# Designing an antibody Fv against a DUF6876 family protein

The target is a DUF6876 family protein from Burkholderiaceae: MQDKDTILRDLPNFTGTTHWYRIYPKVLLTDGTKYLADAADAYWLMDAVASHIMGREKVDSFAVVKLDVVGSAAVLTLDDGNGNVFASQDIPFTTFPLDEILVYCEWDGQRWTILLPSEH

The starting Fv, numbered sequentially along each chain: VH: EVQLVESGGGLVQPGGSLRLSCAASGFTVNSHWIHWVRQAPGKGLEWVASIKQSVSSTSYADSVKGRFTISADTSKNTAYLQMNSLRAEDTAVYYCARVKVILFASSSSGTPKDTSYWGQGTLVTVSS VL: DIQMTQSPSSLSASVGDRVTITCRASQSLLSAVAWYQQKPGKAPKLLIYSASNLQSGVPSRFSGSRSGTDFTLTISSLQPEDFATYYCQQLVYLPWTFGQGTKVEIK

Modelled complex:
Amino acid sequence: MQDKDTILRDLPNFTGTTHWYRIYPKVLLTDGTKYLADAADAYWLMDAVASHIMGREKVDSFAVVKLDVVGSAAVLTLDDGNGNVFASQDIPFTTFPLDEILVYCEWDGQRWTILLPSEH
Amino acid sequence: EVQLVESGGGLVQPGGSLRLSCAASGFTVNSHWIHWVRQAPGKGLEWVASIKQSVSSTSYADSVKGRFTISADTSKNTAYLQMNSLRAEDTAVYYCARVKVILFASSSSGTPKDTSYWGQGTLVTVSS
Amino acid sequence: DIQMTQSPSSLSASVGDRVTITCRASQSLLSAVAWYQQKPGKAPKLLIYSASNLQSGVPSRFSGSRSGTDFTLTISSLQPEDFATYYCQQLVYLPWTFGQGTKVEIK
């Protein structure tokens, strides 16, 4: 796990993606979210997001994901891009190194991609 | 150098149509979100429409849905705003913009500094 | 839609004064708020991105800060060229939404 300051320094550098990394048949990561998963030991976060987003393409093609960490606990929320939360998950313990993160999910007609806003 | 240049503004009667162009240079329009933002005389800024051609995604403000169509022509590196059924309240300067969202930039020395590019604007006047 | 409630709508201040403009978001945006300066007849000019980061070429008297959903633009020592209208903008959600603007007048 990289420290908080290293991750915060590196994340803004992802302003687009050249590679896509499959974590499930219909769920991809970008260069930025692959980096986040590796650097923060946060594949669990990508798995949690995937579990909430799979099947959602029947209703929406976009989601906003927020993780808020307070102490060692966190709350994960997904909303439809209009502020309507459709999934919420309490995480009783995490070592996630950041106090908060926001990522997007975007459906292209075939797959969901989990991406940083700077890559959007 | 990234540049955006709007054109196609002018005087048009209510119910008329007009097509605005946003010619881009220094980057490929296809792979970026391009936004139209307007400003009525003496008023604030209002987002109008956005496109990212590479993923066939468009979005519109409620005030223009069904009347305006945003599009892009990759071969001309240009985005367009087709405005139909124009009303007096559509009178505004129309800007096109390319903006990136950056989170957590406070400690980065390698972060791109120029995350926002706006054109000079083109005036649309809808009047009898 | 995300509301950006900007205050004040206008202010007058003397050269050298500290000026503070605030925006409150109707929900969490993390740091995805920008501040713009606009002079009459010109396009908006980016001052602050990511709530607190100074855009290249912007004087260091401008700064931005965030507390939860409250965002602040500060001009530490107002100069005559700072006469303009200032806007905040949220960048997380479409439709993009702007504060209604703050017109700053120099006494």

All structures and binding effects here are computed predictions, not measurements.

## The VH loops

Step 1. Is there any binding benefit from VH V29→I with VH W33→R?

Prediction: Yes, a predicted benefit, and this variant becomes the running best. In CDR-H1, R33 keeps tryptophan's hydrogen bond and packing with target H120 and adds a salt bridge to target E106. Position 29 makes no steady contact either way. The charge pairing is a plausible cause, though neither mutation is tried alone.

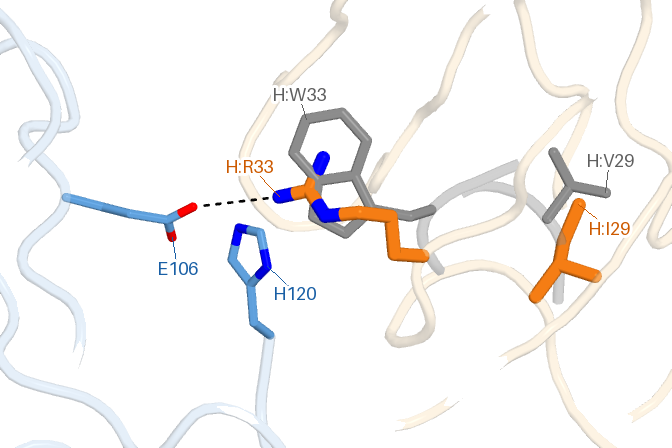
VH W33→R and V29→I with target E106 and H120, showing old side chains in gray, new ones in orange and target residues in blue. Here and below, any dashes link polar atoms that lie close in one sampled model; the discussion ignores those that don't recur across predictions.

Step 2. Might the VH S109→R variant be expected to bind more poorly?

Prediction: Yes, poorer binding is expected. This CDR-H3 serine grazes target R9, whereas arginine finds no steady partner. Repulsion between the two positive charges may contribute.

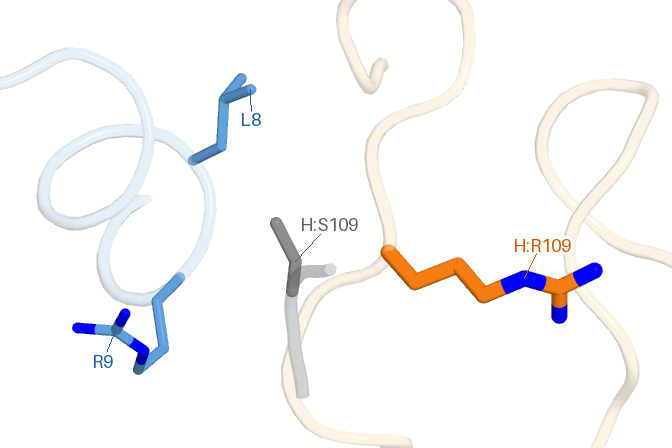
VH S109→R with target L8 and R9.

## The VL loops and the target's strands

Step 3. Judge the VL S31→K variant: does binding drop?

Prediction: No, it holds about steady, and the running best stays. In CDR-L1, serine hydrogen-bonds to target E100 through both backbone and side chain, while lysine only brushes it. New packing of VL L30 on target I101 may compensate.

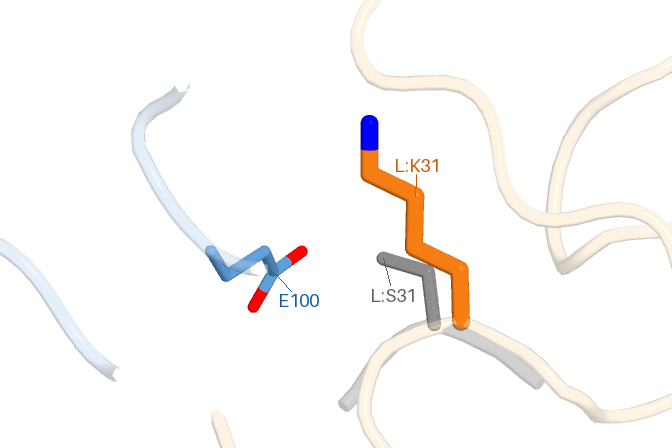
VL S31→K with target E100.

Step 4. How should VL S31→P be ranked against the running best?

Prediction: Far below it. Proline also gives up the bonds to target E100, but lysine tolerates that loss. The likelier problem is proline's ring, which restricts the loop and removes the backbone NH.

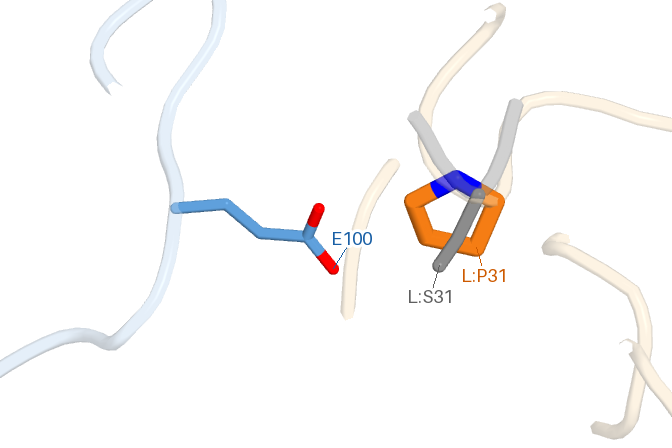
VL S31→P with target E100.

Step 5. With VH T111→K and VL L91→F, is binding tightened or loosened?

Prediction: Loosened, by the look of it. VH position 111 makes no steady contact before or after. In CDR-L3, F91 turns a glancing contact with target Y104 into a backbone hydrogen bond, so the contacts do not explain the decline.

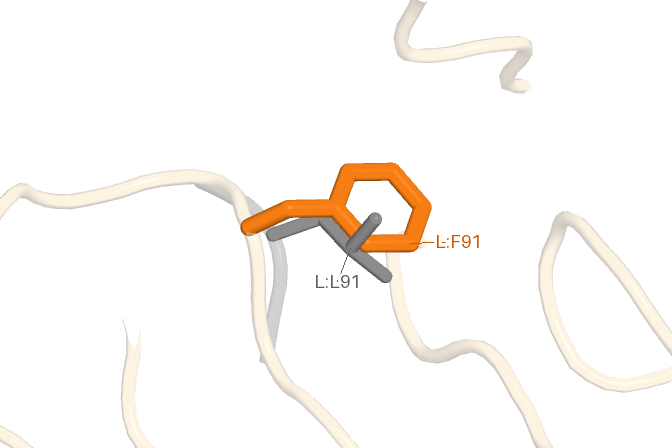
VL L91→F, with no target residue close enough to draw.

Step 6. Is the VL V92→W variant expected to keep, gain or lose binding?

Prediction: Likely to lose a great deal. In CDR-L3, valine rests against target L102 while its backbone hydrogen-bonds to target Y104. With tryptophan, the complex cannot be modelled reliably, which suggests too little room for the large ring.

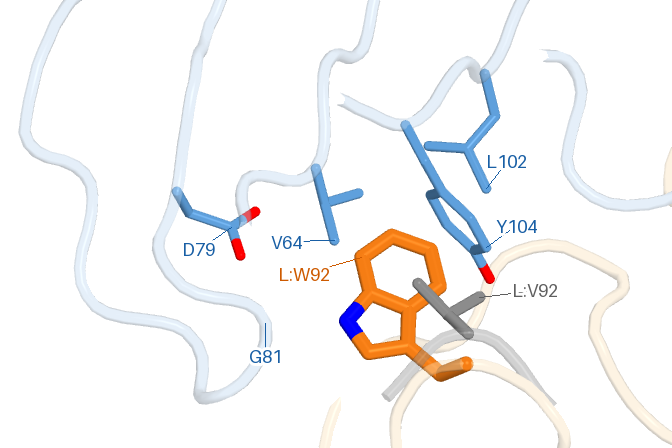
VL V92→W with target V64, D79, G81, L102 and Y104.

Step 7. Does VL W96→R bring any binding benefit?

Prediction: Yes, binding should improve, and the mutation joins the running best. Neither side chain at this CDR-L3 position contacts the target steadily, so the effect is presumably indirect. Packing returns between VH L103 and target P117, and between VL L30 and target I101, while VL S31 loses its bonds to target E100. These shifts give no clear cause.

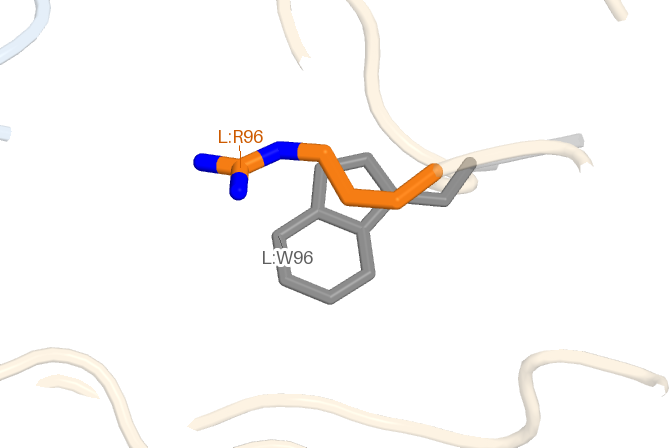
VL W96→R, with no target residue close enough to draw.

## Around target H120 and D79

Step 8. Might VH S31→D with VH R33→I be expected to bind more poorly?

Prediction: Yes, weaker binding is expected. Position 31 has no steady partner in either form. I33 still lies against target H120 but cannot hydrogen-bond to it as arginine does, and VH K52 trades its bond to the backbone of target E119 for a salt bridge with target E106. The lost hydrogen bonds may matter, though D31 could share the blame.

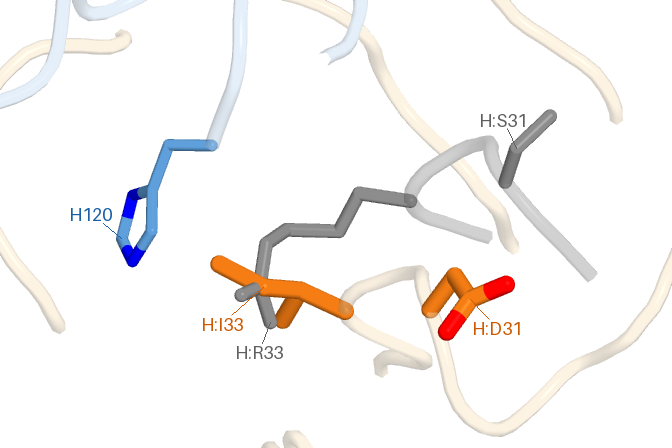
VH R33→I and S31→D with target H120.

Step 9. Judge VH L103→H with VL L91→S and VL Y93→F: does binding drop?

Prediction: Yes, it drops steeply. VH H103 keeps leucine's contacts with target L102 and P117, and VL S91 gains a backbone bond to target Y104. VL F93 still covers target V64, D79 and G81, but without the hydroxyl it loses the hydrogen bonds to target K66 and D79. That loss is the leading suspect, although it is not isolated.

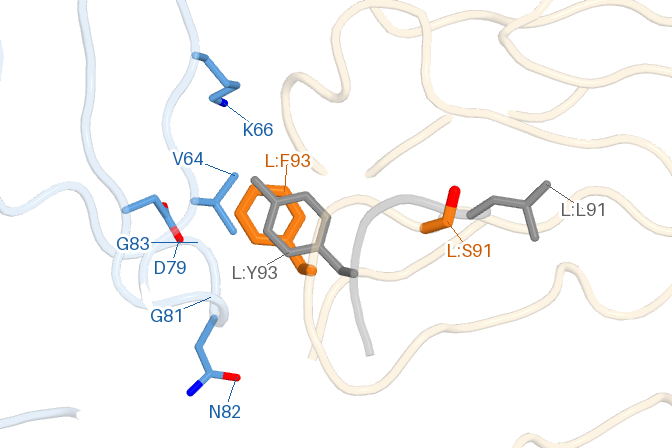
VL Y93→F and L91→S with target V64, K66, D79, G81, N82 and G83.

Step 10. How should VH K52→Y with VH I102→E rank against the running best?

Prediction: Far below it. In CDR-H2, Y52 stays against target H120 but lacks lysine's hydrogen bond to the backbone of target E119. In CDR-H3, E102 hardly reaches target P12, where isoleucine packs well. A charged group suits that nonpolar ring poorly, but either mutation could be responsible.

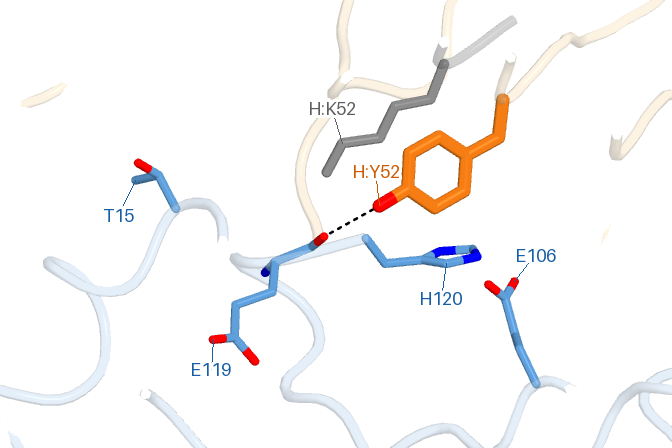
VH K52→Y with target T15, E106, E119 and H120.

Step 11. With VH R33→Y, is binding tightened or loosened?

Prediction: Loosened, it seems. Like isoleucine, tyrosine packs against target H120 without a hydrogen bond, and VH K52 again switches from target E119 to E106. A new bond from VL R96 to target H120 does not make up the difference. In this pose, arginine's charge and hydrogen bonding appear to offer more than packing alone.

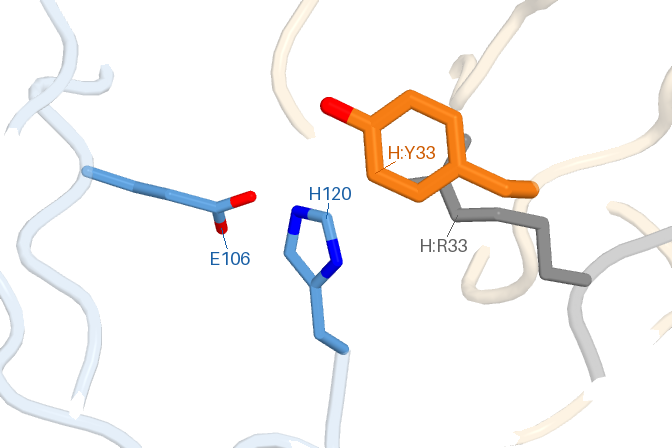
VH R33→Y with target E106 and H120.

Step 12. Should VL S28→H, Y93→L and L94→I together keep, gain or lose binding?

Prediction: Likely to lose heavily, with no dependable model of the complex. In the running best, S28 lies against target K66 and bonds to it through the backbone, while L94 skims target G81 and H120. Leucine at 93 lacks both the ring and the hydroxyl that engage target V64, K66 and D79. This echoes step 9, though again the mutations cannot be separated.

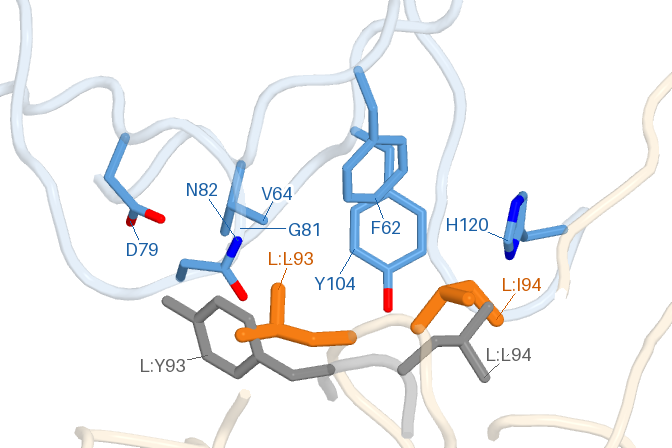
VL Y93→L and L94→I with target F62, V64, D79, G81, N82, Y104 and H120.

## Around target T15, K66 and E100

Step 13. Is there any binding benefit from VH S54→K, F104→G and S106→R together?

Prediction: Yes, a benefit is predicted, and all three enter the running best. The pose shifts. In CDR-H2, K54 packs against target T15 and G16, where serine has no steady contact. In CDR-H3, G104 exchanges phenylalanine's packing on target L8, E100 and I101 for a backbone hydrogen bond to E100, and position 106 remains without a steady partner.

VH K52 now bonds to the backbones of target T15 and S118 instead of E119, and VH R33 loses its bond to target H120. Removing the ring may let the Fv settle differently, but no single mutation can take the credit.

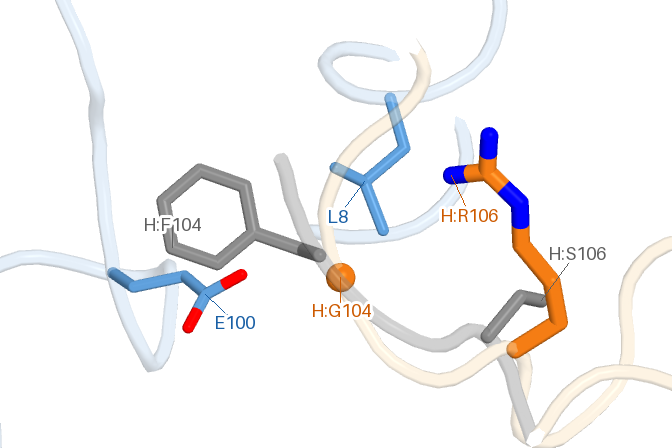
VH F104→G and S106→R with target L8 and E100, the old binder laid onto the new pose.

Step 14. Might VL L30→F with VL S31→Y be expected to bind more poorly?

Prediction: Yes, far poorer binding is expected. F30 keeps target K66 and E100 and gains I101, but loses leucine's packing on D68 and L102. Y31 only skims target E100, where serine is once more hydrogen-bonded in the running best. The pose shifts, restoring VH R33's contacts but breaking VH K52's bonds to target T15 and S118. Two adjacent rings may be too bulky here.

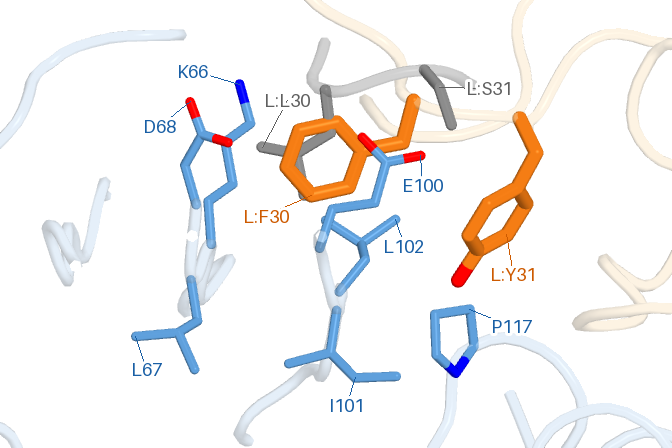
VL L30→F and S31→Y with target K66, L67, D68, E100, I101, L102 and P117.

Step 15. Judge VH K52→L with VL Y93→K: does binding drop?

Prediction: Yes, sharply, and no trustworthy pose emerges. Leucine cannot supply VH K52's hydrogen bonds to the target backbone. Lysine at VL 93 could in principle pair with target D79, but it removes the ring and brings a like charge near target K66. Either change could account for the loss.

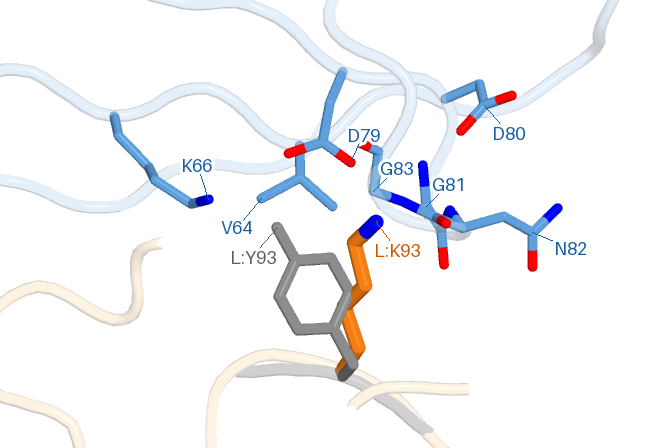
VL Y93→K with target V64, K66, D79, D80, G81, N82 and G83, the variant laid onto the earlier design's pose.

Step 16. How should VH S108→K with VH S109→R rank against the running best?

Prediction: About level with it, so neither mutation is kept. Neither new side chain finds a steady partner. S109 now grazes target D5 rather than R9, which may be why arginine is tolerated here, unlike in step 2.

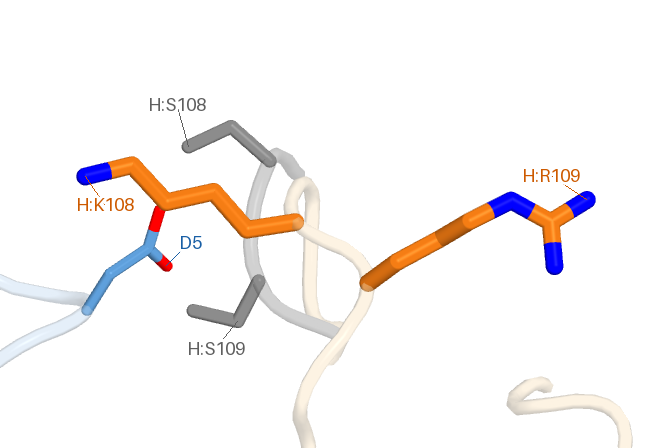
VH S109→R and S108→K with target D5, the old binder laid onto the new pose.

## What the target wants

The best design is the one from step 13, predicted to bind far better than the start. It carries VH V29→I, W33→R, S54→K, F104→G and S106→R, plus VL W96→R.

Its sequence is: VH: EVQLVESGGGLVQPGGSLRLSCAASGFTINSHRIHWVRQAPGKGLEWVASIKQKVSSTSYADSVKGRFTISADTSKNTAYLQMNSLRAEDTAVYYCARVKVILGARSSSGTPKDTSYWGQGTLVTVSS VL: DIQMTQSPSSLSASVGDRVTITCRASQSLLSAVAWYQQKPGKAPKLLIYSASNLQSGVPSRFSGSRSGTDFTLTISSLQPEDFATYYCQQLVYLPRTFGQGTKVEIK

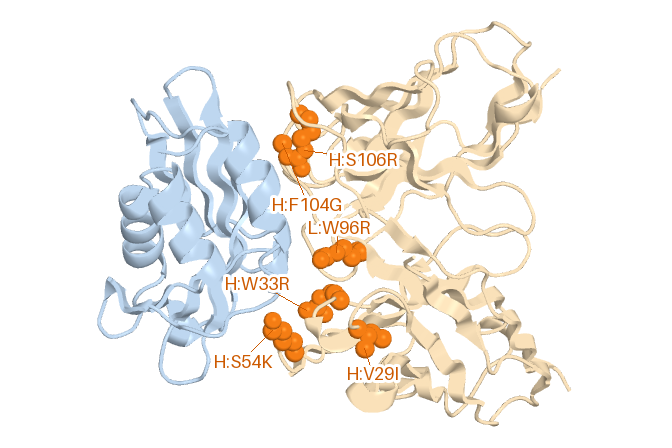
The final complex, with the target pale blue, the binder pale orange and the side chains that differ from the start as orange spheres.

On VL, the predictions favor tyrosine at 93, with its ring over target V64, D79 and G81 and its hydroxyl bonded to K66 and D79. They favor compact valine at 92 and leucine at 30 against target L102, and tolerate serine or lysine at 31 beside target E100. Framework VL R66, never varied, forms salt bridges with target D68 and E100. Arginine beats tryptophan at VL 96 without a steady contact of its own.

On VH, the favored design has lysine at 52 donating hydrogen bonds to the target backbone and lysine at 54 against target T15 and G16. Aliphatic VH V101, I102 and L103 meet target P117, P12 and L102 respectively, while the backbone of VH G104 bonds to target E100. Arginine is favored at VH 33 in the earlier pose, though it has no steady contact in the final one.

The predictions argue against proline at VL 31, tryptophan at VL 92 and paired aromatics at VL 30 and 31. Every variant that replaces VL Y93 or VH K52 is predicted to bind far worse, although always alongside other mutations. Extra positive charge at VH 108 and 109 brings no predicted gain.